The target was a nucleotidyltransferase domain-containing protein from Candidatus Nanohalobium constans.

Target sequence (residues unprefixed): MSELPHRKAFEQFAEQAQKELGDSLDKLFLYGSVACDQQTEQSDVDILAVVEVTDQKEKLRDIAFEIGIQYGISFSPIVKTEKEYEEMKNTVYGREVRSTGELYV

Starting antibody Fv (heavy chain H:, light chain L:, each numbered sequentially): VH: EVQLLESGPELVRLGASVKVSCKASGYTFTDYSMYWVKQSHGKSLEWIGYIMPSSGYTSYNQKFKGKATLTVDKSSSTAFMHLNSLTSEDSAVYYCARFNSYSSGGFGLAYWGQGTSVTVSS VL: DIVMTQAAPSVPVTPGESVSISCRSSKSLLFQYGKYVLYWFLQRPGQSPQLLIYRASNRVSGVPDRFSGSGSGTAFTLRISKVEAEDVGVYYCMQLAGKPFTFGGGTKLDVK

Backbone model:
């Protein structure tokens, strides 16, 4: 195998999320083992997305779910509003995402 | 419109090889996996595997490892399935199929080729 | 492997009547977010499979509303109300919850 599907699956998710949400998608991070190129076949695609409005959370989760199904892998999307992101960005979790993750948007 | 056009029927000898093509149009070829599915003589369907055209990554049903090899040609937007060491068990119709991952129009294997009949003769 | 079972290989039906086609899996098809990764296809004579229902209960755009899907866990049903002559063919369920992805054996709808 030249590489596992996880990173390319994330790229499809990011493209589709941008197409469907437009300006409502504020930030998109890939983090965890995939961002560090340490994924195995069983790894999740770990995502933190920041959206303007709460109504977009379910839409992003659906997109992540369907792209995961396409490749037989799991996504672990965490979706926050901008306010929620500001409140959590300096927690242990938030610092991990910002320091080890890749910002796509 | 998304279209998948498969190559024509194949009559091949026992022990030979065959390569089935699936030409895609109406979408960005490298954005979606291509699935391959076997249907033996009007019977149930079997998933063979998929290929990610962007990377060449493949995932196979263990039953078809060693039998089928999936490849793509990005420049012609064409997916290929190579079957080796053909036996009578390989006589079937073979489909390519693409996942619909946009929220509009529904999700799932919504786009199928017309099928390629492969007949293995002695 | 997740085994998909369609116990009835054929179901006779008269146009205008309703029919239900069953599909059972050897393991729960529950995936992330409470969704069941079960799909229904119709293969009309001489044609490629046509996707009818995705994620157990969602009708693909353009599929008539006489088709509906239901079920959870390991037991799923495709219901066709007021069957029409064009509904003849073989109905397959498919799971995408675990590799290898697998299909049921098919149920032929025999419209008289």
């Amino acid at each position: 195998m030249s590489e596992l599907p996880h990173r390319k699956a994330f790229e499809q998710f990011a493209e589709q999320a941008q197409k469907e949400l437009g300006d409502s998608l504020d930030k998109l991070f890939l983090y965890g083992s995939v961002a560090c190129d340490q994924q195995t076949e069983q790894s999740d695609v770990d995502i933190l997305a920041v959206v303007e409005v709460t109504d977009q959370k379910e839409k992003l989760r659906d997109i992540a779910f369907e792209i995961g199904i396409q490749y037989g892998i799991s996504f672990s999307p965490i979706v926050k509003t901008e306010k929620e992101y500001e409140e959590m960005k300096n927690t242990v979790y938030g610092r991990e995402v910002r320091s080890t993750g890749e910002l796509y948007v | 419109e998304v279209q998948l056009l498969e190559s024509g029927p194949e009559l091949v000898r026992l022990g030979a090889s065959v390569k089935v093509s699936c030409k895609a149009s109406g979408y960005t070829f490298t954005d979606y996996s291509m699935y391959w599915v076997k249907q033996s003589h009007g019977k149930s369907l079997e998933w063979i595997g998929y290929i990610m055209p962007s990377s060449g990554y493949t995932s196979y049903n263990q039953k078809f490892k060693g039998k089928a090899t999936l490849t793509v040609d990005k420049s012609s937007s064409t997916a290929f399935m190579h079957l080796n060491s053909l036996t009578s068990e390989d006589s079937a119709v073979y489909y390519c199929a693409r996942f619909n991952s946009y929220s509009s129009g529904g999700f799932g294997l919504a786009y199928w080729g017309q099928g390629t009949s492969v007949t293995v003769s002695s | 492997d997740i085994v998909m079972t369609q116990a009835a290989p054929s179901v006779p039906v008269t146009p205008g009547e309703s029919v239900s086609i069953s599909c059972r899996s050897s393991k729960s098809l529950l995936f992330q977010y409470g969704k069941y990764v079960l799909y229904w296809f119709l293969q009309r004579p001489g044609q490629s499979p046509q996707l009818l229902i995705y994620r157990a209960s969602n009708r693909v755009s353009g599929v008539p509303d006489r088709f509906s899907g239901s079920g959870s866990g390991t037991a799923f049903t495709l219901r066709i109300s007021k069957v029409e002559a064009e509904d003849v063919g073989v109905y397959y369920c498919m799971q995408l919850a675990g590799k290898p992805f697998t299909f049921g054996g098919g149920t032929k709808l025999d419209v008289k």

All structures and effects on binding were computed predictions, not measurements.

## Step 1

The substitutions were L:Q32F, L:K35D and L:K99V. In CDR-L1, L:Q32 had touched F65 and S74 and hydrogen-bonded to the F75 backbone, while L:K35 had touched F65 and formed a salt bridge with D62. In CDR-L3, L:K99 had bonded to the Y71 backbone and rested on G72.

The combination was predicted to diminish binding sharply and was dropped. No reliable pose emerged, but placing a negative charge beside D62 plausibly contributed.

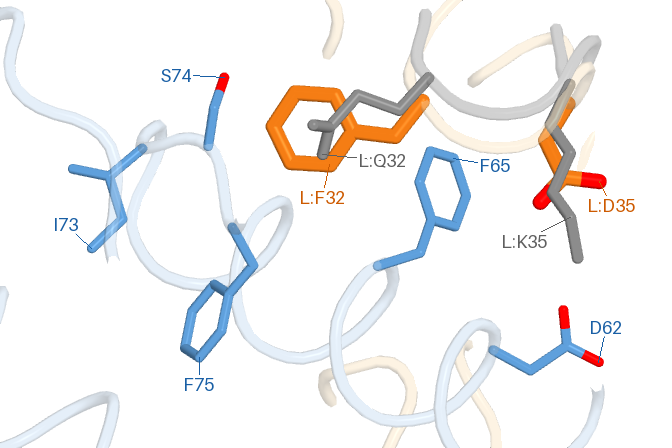
L:Q32F and L:K35D overlaid on the parent pose near D62, F65, S74 and F75, with old side chains gray, new ones orange and target residues blue. The close-ups each come from a single predicted structure, whose polar contacts are dashed; only those that persist from model to model count as bonds in the text.

## Step 2

H:S33D, L:L96I and L:F101L came next. H:S33 (CDR-H1) had hydrogen-bonded to Q70 and lain against Y71. In CDR-L3, L:L96 had contacted I69, and L:F101 had grazed I69 and G72.

Predicted binding diminished, so the starting sequence stayed. The variant's placement was uncertain, though partly burying a carboxylate against Y71 may have been costly.

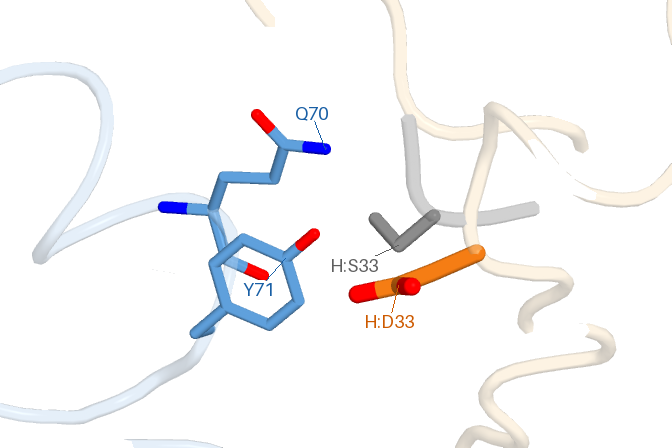
H:S33D beside Q70 and Y71.

## Step 3

This step combined H:S33V, H:F99Y and H:S101T. H:S33 had contacted Q70 and Y71. In CDR-H3, H:F99 had lain against I69 and Q70, and H:S101 had hydrogen-bonded to Q16 through both backbone and side chain.

Together they were predicted to boost binding greatly, and the variant became the parent sequence. H:V33 nestled against Q70 and Y71. H:Y99 kept the ring contacts and added a hydrogen bond to E66, while H:T101 kept both Q16 bonds and also touched E66 and I67. These small additions probably tightened the fit against the helix, although L:R55 lost its salt bridge to D62.

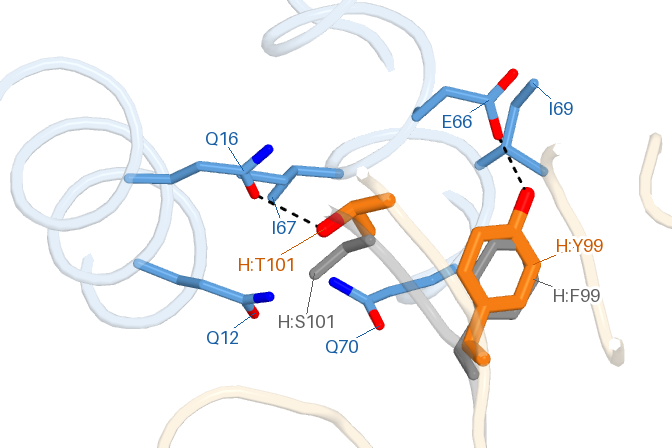
H:S101T and H:F99Y near Q16, E66, I67, I69 and Q70.

## Step 4

The substitutions were H:S55N, H:Y99M and H:Y102D. H:S55 (CDR-H2) had touched K8, H:Y99 had engaged E66, I69 and Q70, and H:Y102 (CDR-H3) had covered Q16 and E20.

The set was predicted to diminish binding and was discarded. H:N55 only brushed the target's N-terminus. H:M99 still touched I69 and Q70 but had no bond to E66, H:D102 sat near the like-charged E20, and H:T101 lost its Q16 bonds. These changes apparently outweighed new bonds from H:S103 to E20.

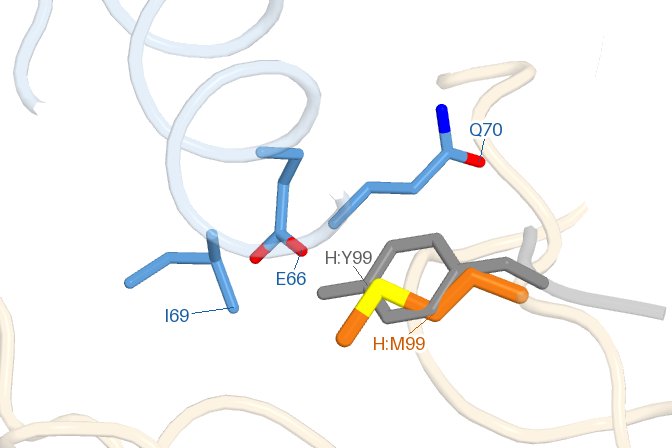
H:Y99M beside E66, I69 and Q70.

## Step 5

L:Y33D, L:K99M and L:F101R were made together. L:Y33 (CDR-L1) had lain against F65 and P77, L:K99 had bonded to the Y71 backbone, and L:F101 had rested on G72.

A boost in binding was predicted, making this the new parent sequence. L:R101 hydrogen-bonded to the backbone of I69 and Q70. Carbonyls at a helix's C-terminal end lack their usual partners and suit a positive donor, so this was the likeliest gain. L:M99 made little contact, and L:D33 touched F65 but lay near the like-charged D62.

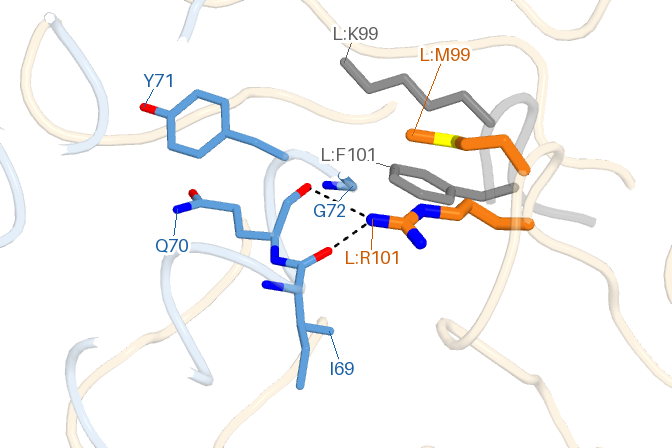
L:F101R and L:K99M near I69, Q70, Y71 and G72.

## Step 6

CDR-H2 received H:Y50W, H:S54K and H:S55D. H:Y50 had packed against Y71 and hydrogen-bonded to its backbone, whereas H:S54 and H:S55 had merely skimmed K8 and E3, respectively.

These substitutions were predicted to diminish binding and were not kept. H:W50 still met Y71 but lost the hydrogen bond, suggesting that the tyrosine hydroxyl mattered. H:K54 found no lasting partner, and H:D55 only grazed K8.

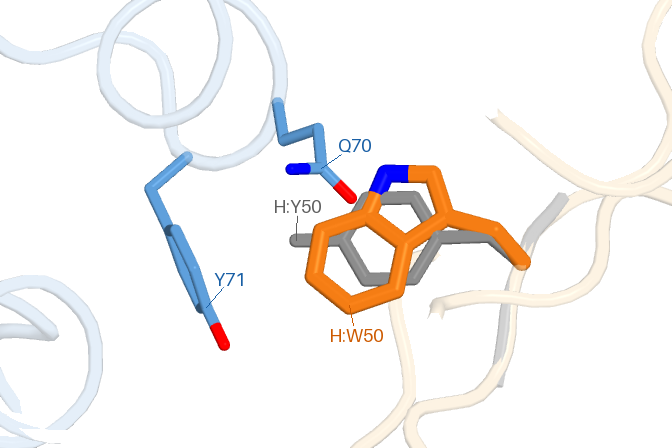
H:Y50W near Q70 and Y71, with the parent overlaid on the variant's pose.

## Step 7

The pair was L:F31P and L:L96Y. L:F31 (CDR-L1) had spanned F65 and I69, and L:L96 had touched I69.

With predicted binding diminished, the parent sequence stood. L:Y96 still reached I69, but L:P31 made no consistent contact and L:Q32 left F65. Losing the aromatic cover over this hydrophobic patch was the probable cost.

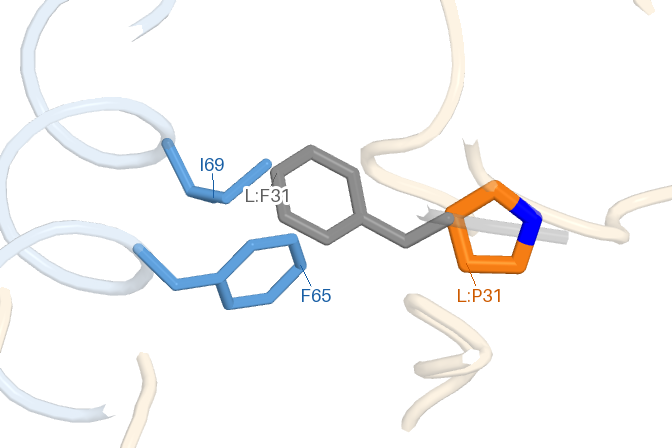
L:F31P beside F65 and I69.

## Step 8

This step introduced H:D31F, H:M52F and L:R101L. H:D31 (CDR-H1) had sat near the like-charged E15, H:M52 (CDR-H2) had fitted among P5, K8 and Y71, and L:R101 had bonded to the I69 and Q70 backbone.

The variant was predicted to diminish binding strongly and was set aside. H:F31 touched E15 and made a backbone bond to Q12, but H:F52 reached only Y71, and L:L101 had no stable contact. H:V33 and H:Y35 also lost bonds to Q70. Losses around the helix end seemed to outweigh the removal of one charge repulsion.

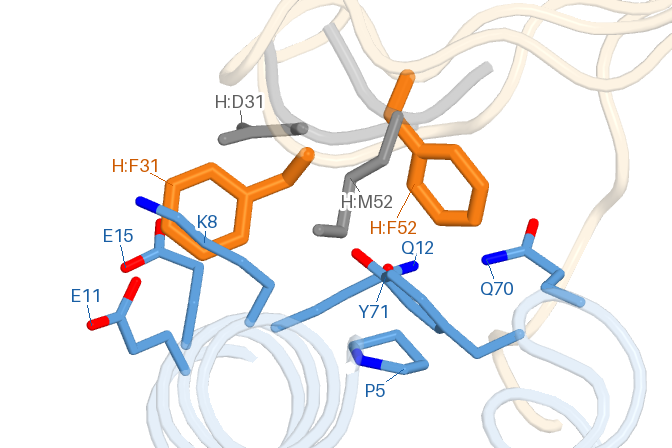
H:D31F and H:M52F near P5, K8, Q12, E15 and Y71.

## Step 9

H:M52F was paired with H:S54Y and H:T101S. H:M52 had contacted P5, K8 and Y71, H:S54 had brushed K8, and H:T101 had bonded to Q16 and touched I67.

Binding was predicted to diminish steeply, and nothing was carried forward. H:Y54 leaned on K8, while H:F52 kept K8 and Y71 but again missed P5. Flexible methionine may have fitted there better than a rigid ring. H:S101 touched I67 without bonding to Q16, although serine had made those bonds in the starting design.

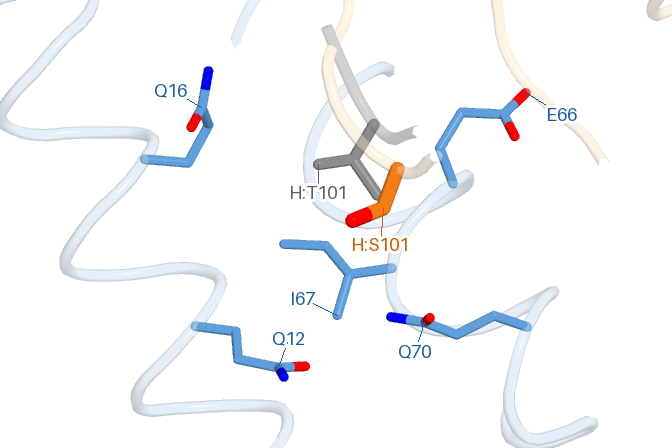
H:T101S near Q16, E66, I67 and Q70.

## Step 10

The substitutions were H:Y50N, H:S54Q and H:T101R. H:Y50 had held Y71 through its ring and a hydrogen bond, H:S54 had skimmed K8, and H:T101 had contacted Q16 and I67.

The prediction was greatly diminished binding, leaving the parent sequence in place. The antibody shifted on the target. H:N50 only grazed Q70, H:Q54 had no persistent partner, and H:R101 bonded to Q16 but lost I67. Removing the ring beside Y71 and adding bulk at H:101 could each have displaced it.

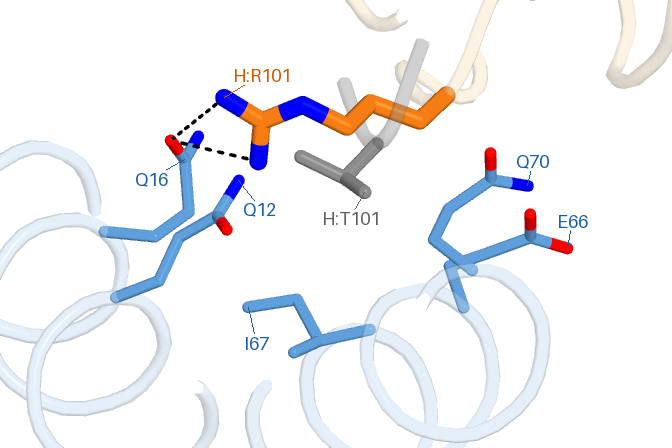
H:T101R near Q12, Q16, I67 and Q70.

## Step 11

H:Y35D and H:Y99K replaced two tyrosines. H:Y35 (CDR-H1) had hydrogen-bonded to the Q70 backbone, and H:Y99 had bonded to E66 and lain against Q70.

The pair was predicted to diminish binding severely and was dropped. H:D35 lost touch with the target, probably being too short and unable to donate a hydrogen bond. H:K99 touched Q70 but formed no salt bridge with E66, and H:T101 lost Q16 and I67.

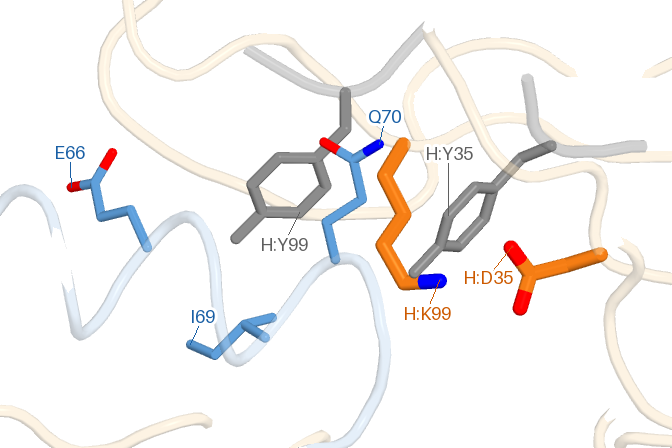
H:Y99K and H:Y35D beside E66, I69 and Q70.

## Step 12

This step made L:D33E and L:R55N. L:D33 had touched F65 near D62, and L:R55 (CDR-L2) had formed a salt bridge with E66.

Predicted binding diminished substantially, so neither was retained. L:E33 left F65 and hydrogen-bonded to S76, while L:N55 made a neutral hydrogen bond to E66. Giving up a positive charge against this acidic stretch was a plausible cause, despite new heavy-chain contacts with K8 and Q12.

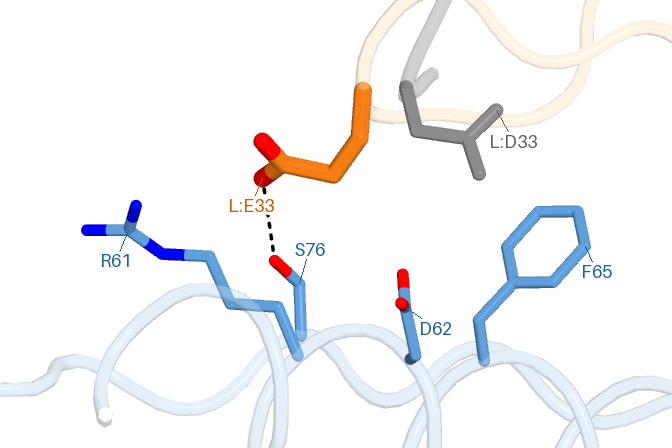
L:D33E near R61, D62, F65 and S76.

## Step 13

The substitutions were H:Y102V and L:G98E. H:Y102 had rested on Q16 and E20, while L:G98 (CDR-L3) had made no regular contact.

They were predicted to boost binding and entered the parent sequence. H:V102 only brushed Q16 and E20, and L:E98 stayed off the target. H:S103 gained a backbone bond to E20, while H:V33 and H:T101 lost theirs to Q70 and Q16. The contacts did not clearly explain the gain.

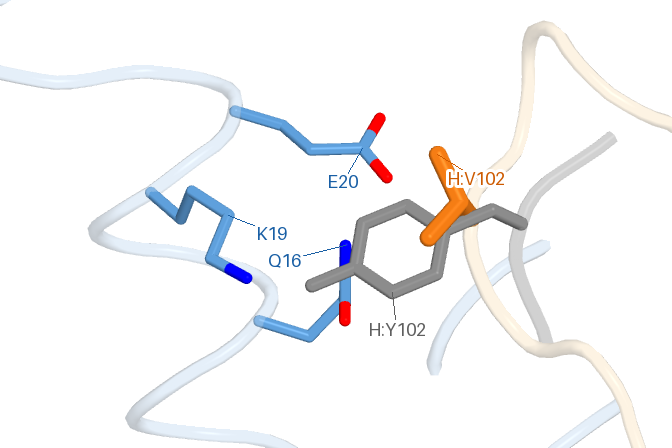
H:Y102V near Q16, K19 and E20.

## Step 14

H:D31G, L:R55Q and L:R101N were combined. H:D31 had made a backbone bond to Q12 near E15, L:R55 had paired with E66, and L:R101 had bonded to the I69 and Q70 backbone.

A large drop in binding was predicted, and the variant was discarded. It had no dependable pose, perhaps because neutral, shorter amides could not replace the two arginines.

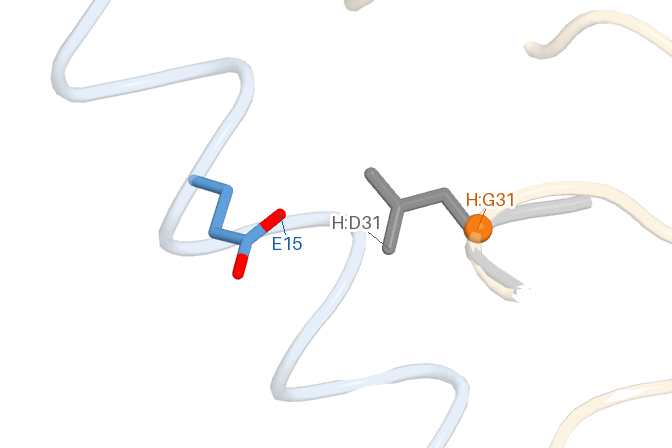
H:D31G overlaid on the parent pose near E15.

## Step 15

The substitutions were H:M52E, H:Y99K and L:Q32V. H:M52 had contacted P5, K8 and Y71, H:Y99 had engaged E66 and Q70, and L:Q32 had touched F65.

This set was predicted to diminish binding greatly and was not kept. The complex could not be placed with confidence, though putting charges at two closely packed positions may have been responsible.

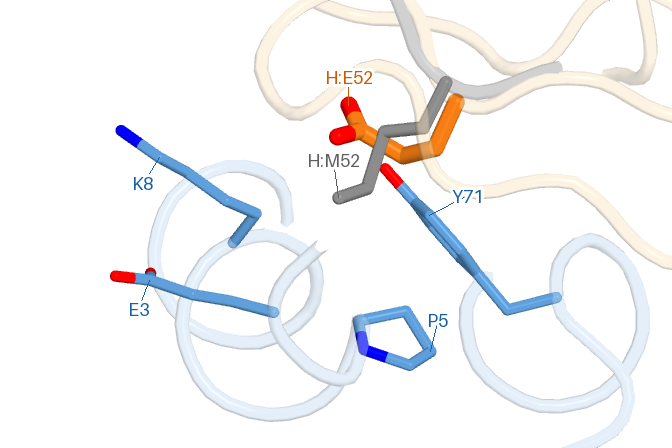
H:M52E overlaid on the parent pose near E3, P5, K8 and Y71.

## Final design

The best design came from step 13 and was predicted to bind far better than the start, with a confidently modelled interface. It carried H:S33V, H:F99Y, H:S101T, H:Y102V, L:Y33D, L:G98E, L:K99M and L:F101R.

Final sequence: VH: EVQLLESGPELVRLGASVKVSCKASGYTFTDYVMYWVKQSHGKSLEWIGYIMPSSGYTSYNQKFKGKATLTVDKSSSTAFMHLNSLTSEDSAVYYCARYNTVSSGGFGLAYWGQGTSVTVSS VL: DIVMTQAAPSVPVTPGESVSISCRSSKSLLFQDGKYVLYWFLQRPGQSPQLLIYRASNRVSGVPDRFSGSGSGTAFTLRISKVEAEDVGVYYCMQLAEMPRTFGGGTKLDVK

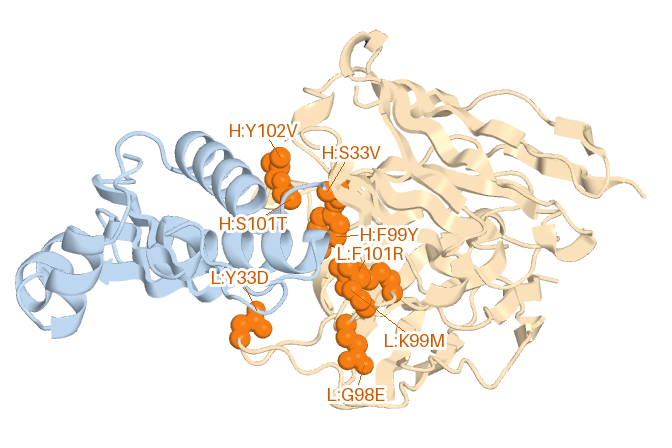
The whole final complex, with the target pale blue, the binder pale orange and side chains that differ from the start as orange spheres.

## What the predictions favored

No substitution was tested alone, so these preferences were inferred from groups. The interface centred on the target helix ending at Y71. The predictions favored hydrogen-bond donors for the backbone of I69, Q70 and Y71, supplied by L:R101, H:Y35 and H:Y50. They also favored hydrophobic cover: L:F31 over F65 and I69, L:L96 on I69, H:V33 against Q70 and Y71, and flexible H:M52 among P5, K8 and Y71.

The acidic side of that helix suited positive or hydroxyl-bearing partners, with L:K35 facing E58 and D62, and L:R55 and H:Y99 facing E66. In CDR-H3, compact H:T101 against I67 and H:V102 near Q16 and E20 were preferred.

The changes to avoid, all from variants predicted to bind less well, were removing either arginine, replacing the tyrosines at H:35, H:50 or H:99, putting a ring at H:52, and adding carboxylates at H:33, H:35, H:52, H:102 or L:35. Like charges were tolerated at H:D31 and L:D33, and removing the one at H:31 did not rescue either variant that did so.